The site on this putative dual specificity phosphatase from Sulfolobales Beppu filamentous virus 3 posed a problem of mixed chemistry. A binder had to cover aliphatic and aromatic side chains on the target's helices while accommodating nearby charges and the exposed backbone of its loops. All structures and changes in binding described here were calculated, and none was measured.

Target sequence: MIVRRVDDIVWQSDYEYAIKHGNEYDYVISVAKECKHPRASLWIPQDDNVYIPADRYVTVYNFIKQHDNGKSKFLIHCCAGMSRSVAYSIAYLVLRYGITVSEAKRRMGINYMLHPDIEKSLVM

Starting binder, a three-helix miniprotein of 63 residues: MMSEEEEYKELMEKQKELAEEIAKRYGESSPFMIQLIYALLKPMTIEEKIKELKEIIEKLKKN

Modelled complex:
């Protein structure tokens, strides 16, 4: 079971955590085609191990920005919690705080390379 | 109220200013930052784009 704090209002996880703890969040954002939370507030049926278009990263960022009321809590999850939801969380941090991908990874405690095609979507 | 020509000029100026700030701060990550920002701006009117760009540029200059 994987869960990471992204910032003060956003967490990132695998599907197991989302199923067990998703009700503790105001909004659950599912970013996996094969792992949709029953209470998903937003579902992006993202295939694993493929390049992620910038429009999809922005969709998640805009959803969070739109629903942040000063106390809202958000959970971004995929299936394994190792790649897709990590990438969406990185893009959110980059957009929200104007930081680099490397700094976003550092904040999340990500010390490994994501899938090559997903890593490419975070560079170009 | 700005004319369409004046809005377009200001948009181009802000896009140039953004590109300069991104190049200073992101190096090899610059294409990703540009791509994200343009995806963010895509559904906006010219006036909305100008406002958002000003906010982004200000944020980048503080970092």
């Amino acid at each position: 079971m994987i869960v990471r704090r992204v910032d003060d209002i956003v967490w990132q996880s695998d599907y197991e955590y989302a199923i067990k703890h998703g009700n503790e969040y105001d909004y659950v954002i599912s970013v996996a085609k094969e792992c949709k939370h029953p209470r998903a507030s937003l579902w992006i049926p993202q295939d694993d191990n493929v390049y992620i278009p910038a429009d999809r990263y922005v969709t998640v960022y805009n959803f969070i920005k739109q629903h942040d009321n000063g106390k809202s809590k958000f959970l971004i999850h995929c299936c394994a919690g190792m790649s897709r939801s990590v990438a969406y969380s990185i893009a959110y941090l980059v957009l929200r705080y104007g930081i680099t991908v490397s700094e976003a990874k550092r904040r999340m405690g990500i010390n490994y390379m994501l899938h090559p095609d997903i890593e490419k979507s975070l560079v170009m | 109220m700005m004319s369409e020509e004046e809005e377009y000029k200001e948009l181009m100026e802000k896009q140039k200013e953004l590109a300069e700030e991104i190049a200073k701060r992101y190096g090899e990550s610059s294409p990703f930052m540009i791509q994200l920002i343009y995806a963010l701006l895509k559904p906006m009117t010219i006036e909305e784009k100008i406002k958002e760009l000003k906010e982004i540029i200000e944020k980048l200059k503080k970092n």

Initially, the binder's second helix laid Phe32, Leu36 and Leu40 along a nonpolar stretch of the target that included Tyr57, Val58, Tyr61, Ala91, Val94 and Leu95. Each design substituted binder residues in the best sequence so far, the parent, and was compared with it.

Design 1 combined F32I, Q35E, L40M and E52K, and computed binding went down sharply. No reliable pose emerged. In the parent, Phe32 had nestled among target Tyr57, Ala91, Val94 and Val101, Gln35 had hydrogen-bonded to target Tyr51, and Leu40 had covered target Val58 and Tyr61. Isoleucine may have filled the ring's space poorly, and Lys52 may have repelled target Lys65, but the effects could not be separated.

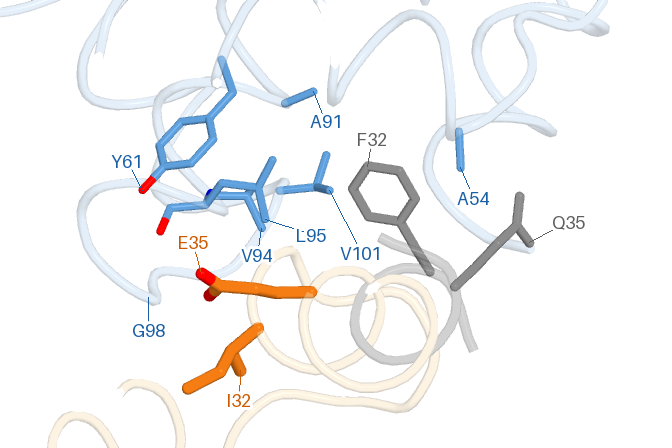
F32I and Q35E overlaid on the parent's pose near target Ala54, Ala91, Val94 and Val101, with old side chains gray, new ones orange and target residues blue. Here and below, any dashes link polar atoms that lie close in one sampled model; the text counts only contacts that most of the models share.

With E28V, S29V, L36M and L40I, computed binding went down in design 2, and the pose was uncertain. The loop positions 28 and 29 had contributed little contact, whereas the parent's Leu36 had rested against target Ala54, Tyr57, Val94 and Leu95. Both leucine replacements stayed hydrophobic, so altered shape was one plausible cause.

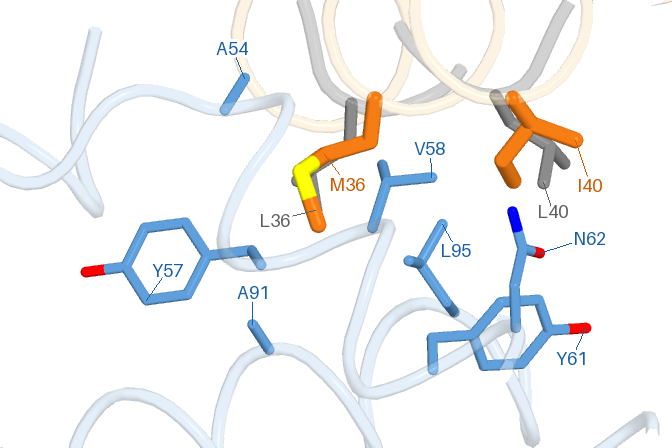
L36M and L40I with target Tyr57, Val58, Tyr61 and Leu95.

S29I alone sent computed binding up, and design 3 became the parent. Neither serine nor isoleucine at this loop position made a lasting contact with the target. Elsewhere, binder Leu36 reached target Ala91 and Met33 reached target Gly98, while binder Tyr26 lost its hold on Gly98. The benefit was presumably indirect, perhaps through the way the loop positioned the second helix.

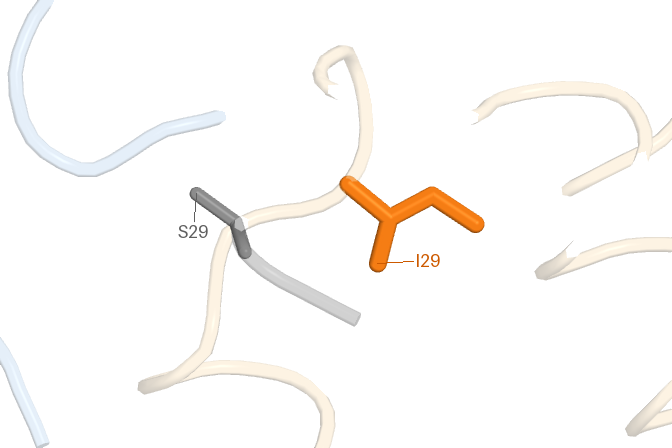
S29I in the superimposed binders, with no target residue near enough to draw.

Design 4 carried Q35R, L36S and N63Q. Computed binding went far down, and the binder could not be placed with confidence. Serine was probably too small and polar to replace Leu36 among target Tyr57, Ala91, Val94 and Leu95. The parent's hydrogen bonds from Gln35 to target Tyr51 and from Asn63 to the backbone of target Gly98 were also at stake.

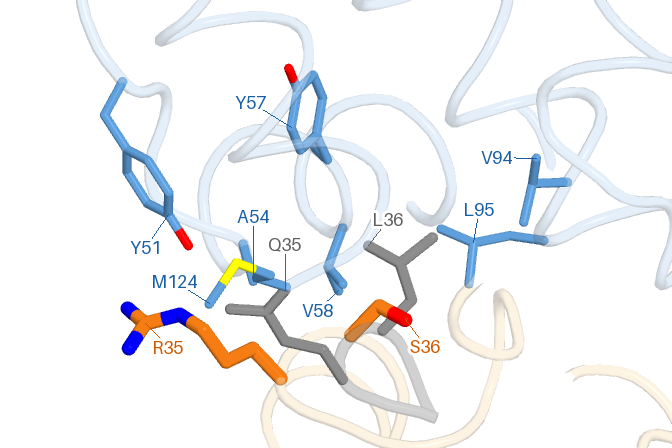
Q35R and L36S with target Tyr51, Tyr57, Val94, Leu95 and Met124.

M33W, Q35M and E52D together brought computed binding down steeply in design 5, which had no dependable pose. Tryptophan added bulk where Met33 had met target Val94 and Gly98, and methionine lacked the amide that Gln35 had offered target Tyr51. Aspartate kept the charge of Glu52 but shortened its reach toward target Lys65, its salt-bridge partner. Any of these could have contributed.

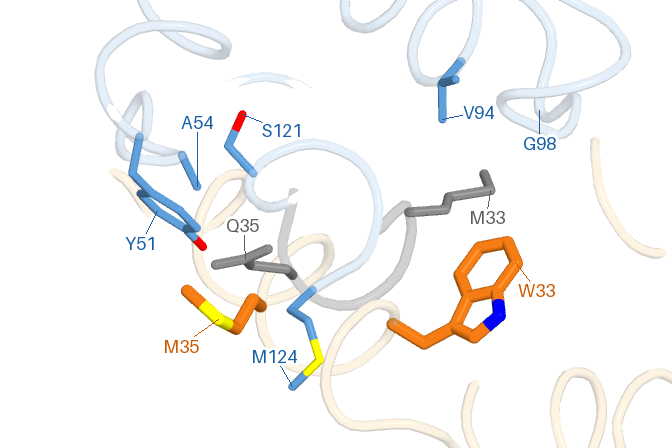
Q35M and M33W overlaid on the parent's pose beside target Tyr51, Val94, Gly98 and Met124.

In design 6, Y26H, M33Q and T45S drove computed binding up by a large margin, and all were carried forward. Gln33 retained methionine's contact with target Val94 and added a hydrogen bond to the backbone of target Ile99, a suitable pairing where nonpolar surface bordered an exposed loop. His26 touched target Thr100, whereas Tyr26 had lacked a regular partner, and position 45 remained off the interface. Binder Glu28 also gained hydrogen bonds to target Thr100 and Ser102, although Gln35 lost its bond to target Tyr51. Better engagement of this loop region probably explained the gain, but no substitution could be credited individually.

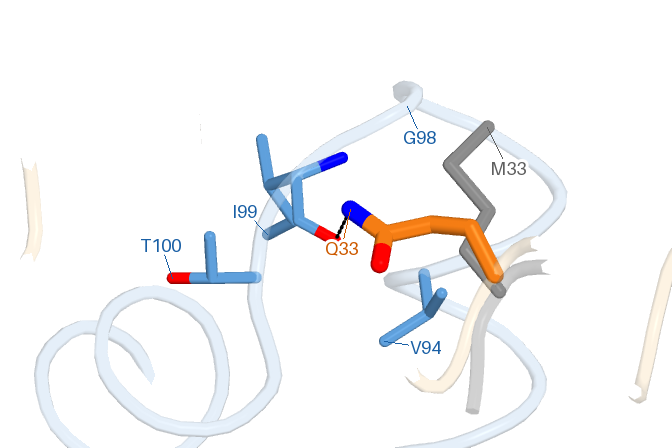
M33Q with target Val94, Gly98, Ile99 and Thr100.

Design 7 introduced I22L, I34L and I50V, and computed binding went down markedly. Ile22, in the first helix, had only grazed target Gly98 and Thr100, and none of the new side chains engaged the target. Binder Glu28 nevertheless lost its bonds to target Thr100 and Ser102, while Phe32 gained contacts with target Ser121 and Val123. Changed packing within the binder may have drawn it away from Thr100.

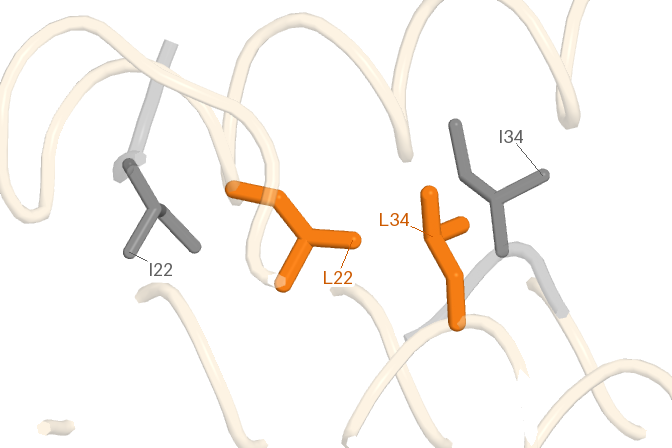
I22L and I34L in the superimposed binders, with no target residue within drawing range.

Q33L, L40S and K59E, in design 8, took computed binding a long way down. Leu33 still met target Val94 but could not reproduce glutamine's hydrogen bond to the Ile99 backbone. Ser40 kept target Val58 and lost Tyr61. In the third helix, Lys59 had donated hydrogen bonds to target Tyr61 and the backbone of Leu95 and Arg96, whereas Glu59 merely lay against target Tyr97. A carboxylate was a poor chemical match for backbone carbonyls, which probably added to the loss.

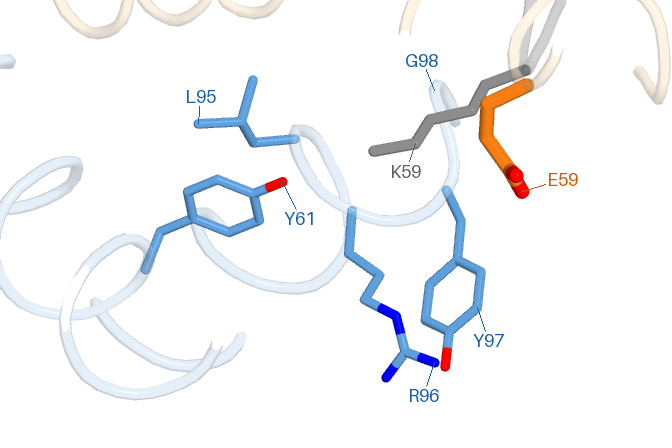
K59E with target Tyr61, Leu95, Arg96 and Tyr97.

For design 9, with Q33Y, L40G and E52Y, computed binding went down heavily and no credible pose was found. The substitutions removed the amide that had bonded to target Ile99, the side chain that had covered target Val58 and Tyr61, and the charge that had paired with target Lys65. Glycine may also have weakened the second helix.

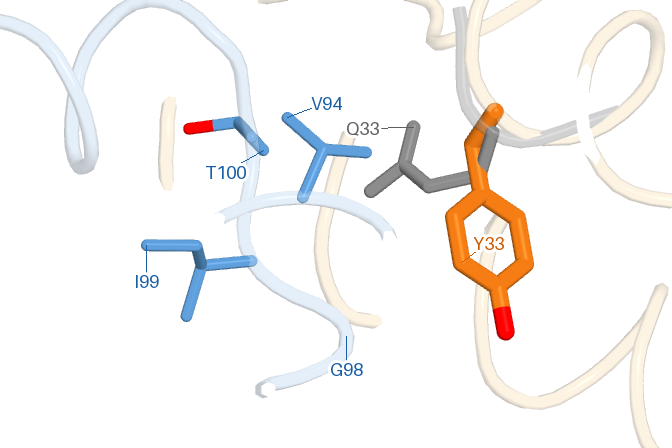
Q33Y with target Val94, Gly98, Ile99 and Thr100.

Design 10 contained E28L, A39E, L40I and E55Q. Computed binding again went far down, leaving the pose unresolved. Leucine could not form the side-chain hydrogen bonds of Glu28 to target Thr100 and Ser102, and glutamine could not sustain the salt bridge from Glu55 to target Lys65. Ala39 had sat against target Ala54, so glutamate there may have been both crowded and repelled by neighboring Asp55.

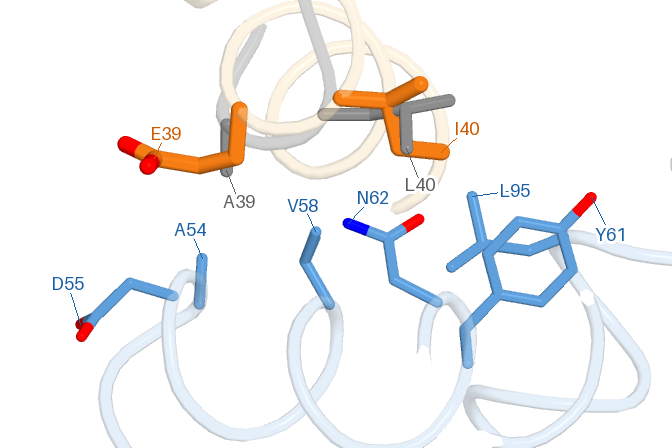
L40I and A39E with target Ala54, Asp55, Val58 and Tyr61.

After I22W, Q33N and K59Y, computed binding went down substantially in design 11, and the binder shifted. Trp22 reached target Thr100, but Asn33 left target Val94 and Ile99 for Leu122 and Val123. Tyr59 bonded to the backbone of target Gly98 in place of lysine's partners, and binder Phe32 lost target Tyr57. The new contacts apparently did not compensate for those given up.

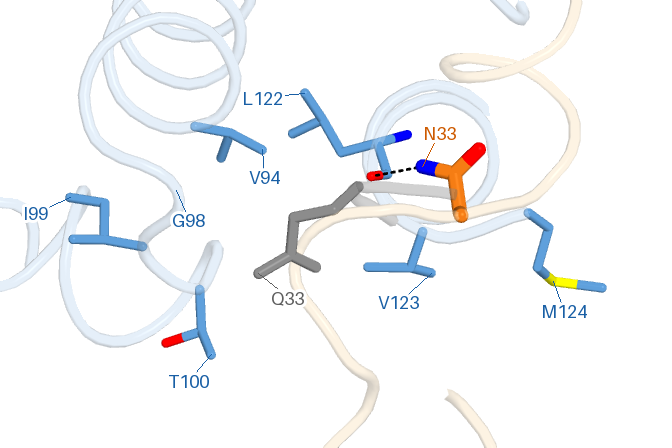
Q33N with target Val94, Ile99, Leu122 and Val123.

L36P, E55N and K59H made up design 12, whose computed binding went down sharply without a trustworthy pose. Proline probably distorted the second helix just where Leu36 had met target Val94 and Leu95. Asn55 lacked the charge to pair with target Lys65, and His59 lacked the reach that had brought lysine to the target backbone at Leu95 and Arg96.

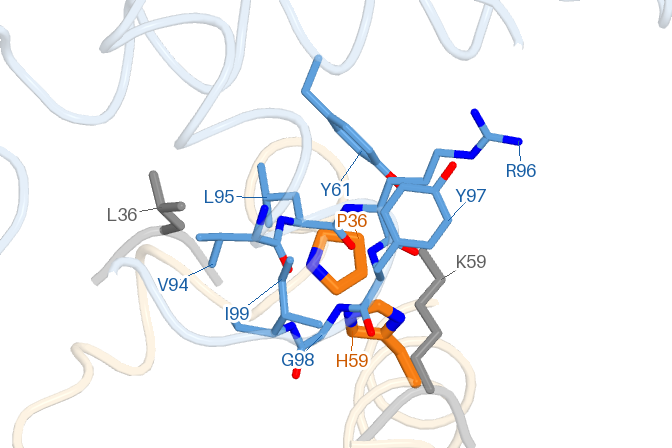
L36P and K59H overlaid on the parent's pose near target Tyr61, Val94, Leu95 and Arg96.

Design 13 joined E28V, L40N and N63F, and the fall in computed binding was large. Its placement was too uncertain to assign contacts. The substitutions looked chemically mismatched: Asn40 put a polar group where leucine had covered target Val58 and Tyr61, while nonpolar side chains replaced Glu28 and Asn63, both of which had hydrogen-bonded to the target.

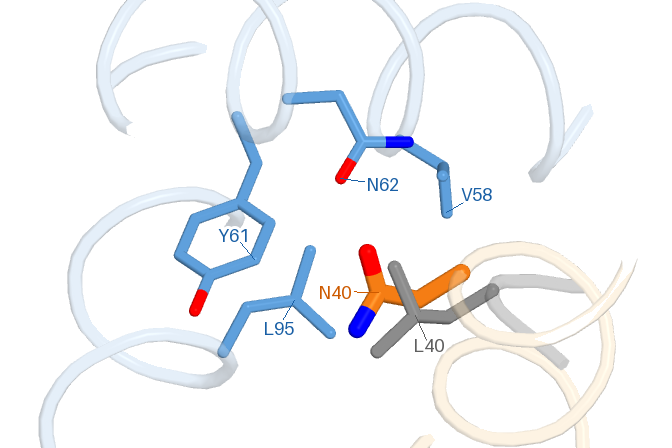
L40N with target Val58, Tyr61, Asn62 and Leu95.

I22L by itself sent computed binding far down in design 14. Leucine lost the faint contact of Ile22 with target Gly98 and Thr100, and binder His26 and Glu28 both disengaged from Thr100. As in design 7, binder Phe32 gained contacts with target Ser121 and Val123. In this parent, therefore, a small change of shape at the interface edge was enough to disturb contacts further along the chain.

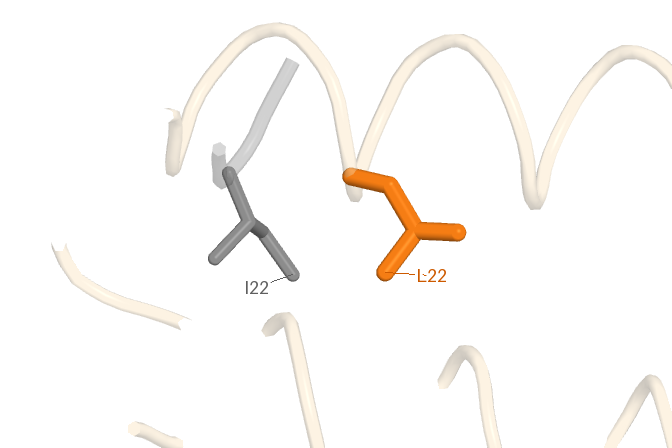
I22L in the superimposed binders, with no target residue close enough to appear.

With E28R, Q33N, L36Y and A39V, design 15 saw computed binding go down greatly, and the pose moved. Arg28 found no partner, and Asn33 migrated to target Val123 and Met124. Val39 touched more of the target than alanine had, but Tyr36 traded target Ala91 and Val94 for Ala54 and Leu122. Binder Phe32 lost target Tyr57, Ala91 and Val101, suggesting that the added bulk had displaced the second helix.

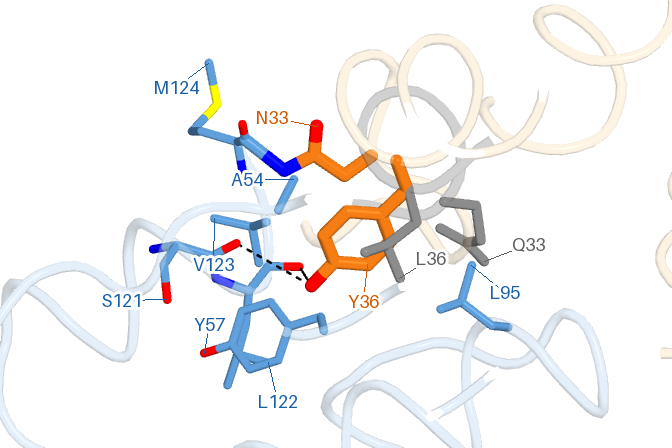
L36Y and Q33N with target Tyr57, Leu95, Leu122, Val123 and Met124.

Design 16 comprised E4L, E10K, I22L and I34L. Computed binding went up, and this design became the parent. Leu22 now rested against target Ile99 and Thr100, and binder Gln35 recovered its hydrogen bond to target Tyr51, although Glu28 lost its bond to Thr100. Positions 4, 10 and 34 stayed clear of the target. Since I22L had been unfavorable alone and alongside I34L and I50V, its effect appeared to depend on the rest of the binder, in a way the contacts did not explain.

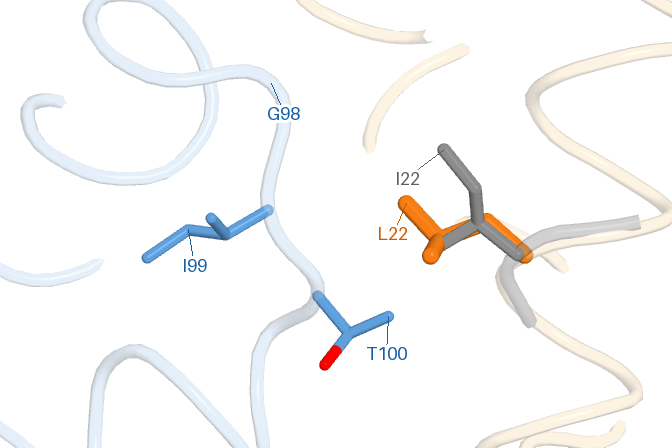
I22L with target Gly98, Ile99 and Thr100.

L36F, A39G, E52S and K59T pushed computed binding down steeply in design 17. Phe36 gave up target Ala91 and Val94, and binder Phe32 lost target Tyr57, Ala91 and Val101. The same losses had accompanied Tyr36, suggesting that a ring at position 36 competed with Phe32 for space. In addition, Gly39 scarcely reached target Val58, Ser52 lost the salt bridge to target Lys65, and Thr59 lost lysine's backbone hydrogen bonds.

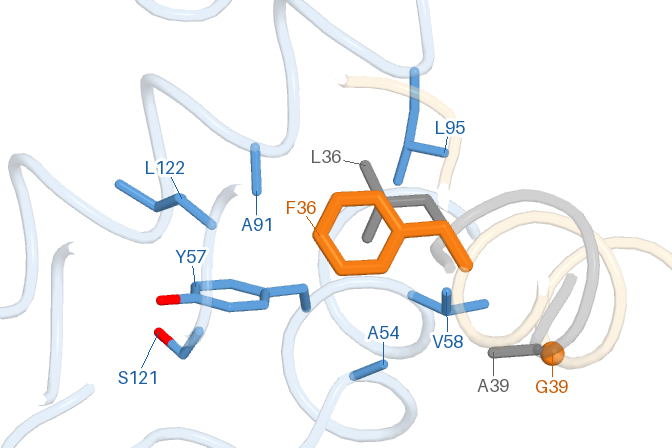
L36F and A39G with target Ala54, Tyr57, Val58, Leu95 and Leu122.

Design 18 carried only F32K, and computed binding went down by a wide margin. Lysine kept contact with target Val101 and Leu122 and added Val123, but lost Tyr57, Ala91 and Val94. A flexible, charged side chain was evidently a poor replacement for the ring in this hydrophobic pocket.

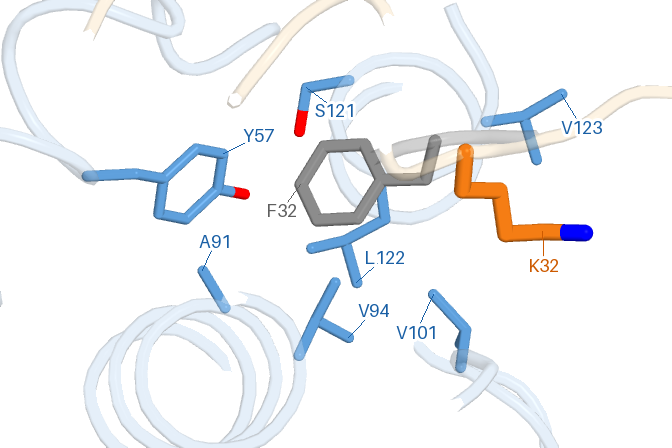
F32K with target Tyr57, Ala91, Val94, Val101 and Leu122.

L36W, A39F and K59D gave design 19 a large drop in computed binding and no convincing pose. The rings probably crowded the target surface around Ala54, Tyr57 and Val58, where leucine and alanine had fitted. Aspartate could not donate the hydrogen bonds that Lys59 had made to the backbone of target Leu95 and Arg96.

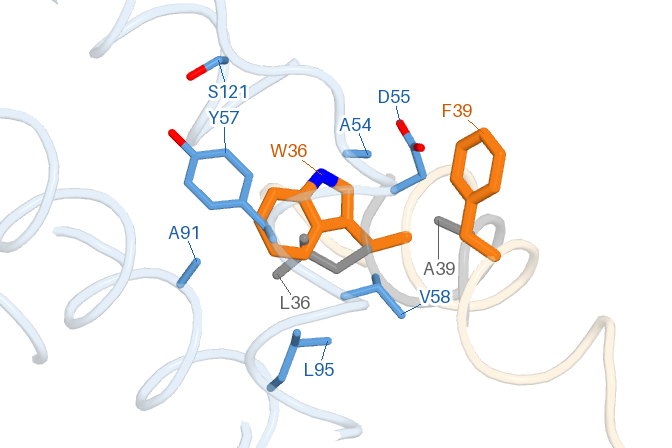
L36W and A39F with target Ala54, Tyr57, Val58 and Leu95.

Design 16 was the best overall, with a confidently modelled interface and computed binding far above that of the starting binder. It carried E4L, E10K, I22L, Y26H, S29I, M33Q, I34L and T45S.

Final sequence: MMSLEEEYKKLMEKQKELAEELAKRHGEISPFQLQLIYALLKPMSIEEKIKELKEIIEKLKKN

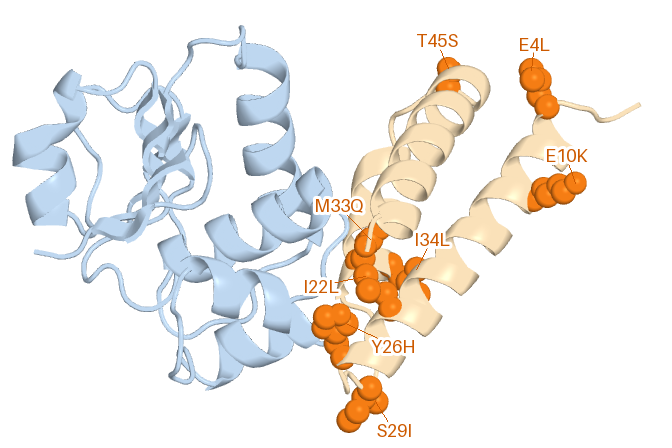
The final complex, with the target pale blue, the binder pale orange and side chains that differ from the start shown as orange spheres.

For this target, the predictions favored a closely fitted hydrophobic core on the binder's second helix. Phe32 filled the pocket formed by target Tyr57, Ala91, Val94, Val101 and Leu122, with Leu36 beside it, a small Ala39 against target Ala54 and Val58, and Leu40 over target Val58 and Tyr61. Around this core they favored polar side chains with sufficient reach: Glu28 toward target Ser102, Gln35 toward Tyr51, Glu52 and Glu55 toward Lys65, and Lys59 and Asn63 toward the target backbone from Leu95 to Gly98. His26 and Gln33 suited the edge near target Thr100 and Val94, although the backbone bond of Gln33 was absent from the final model. Ile29 helped without a direct contact, and Leu22 was favored only in combination.

The predictions argued against lysine at position 32, rings or proline at 36, small or polar residues at 36 and 40, bulk at 39, and removal of the charges at 28, 52, 55 and 59. Among these, only F32K was tested alone, so the remaining cautions rested on combined substitutions and their likely chemistry.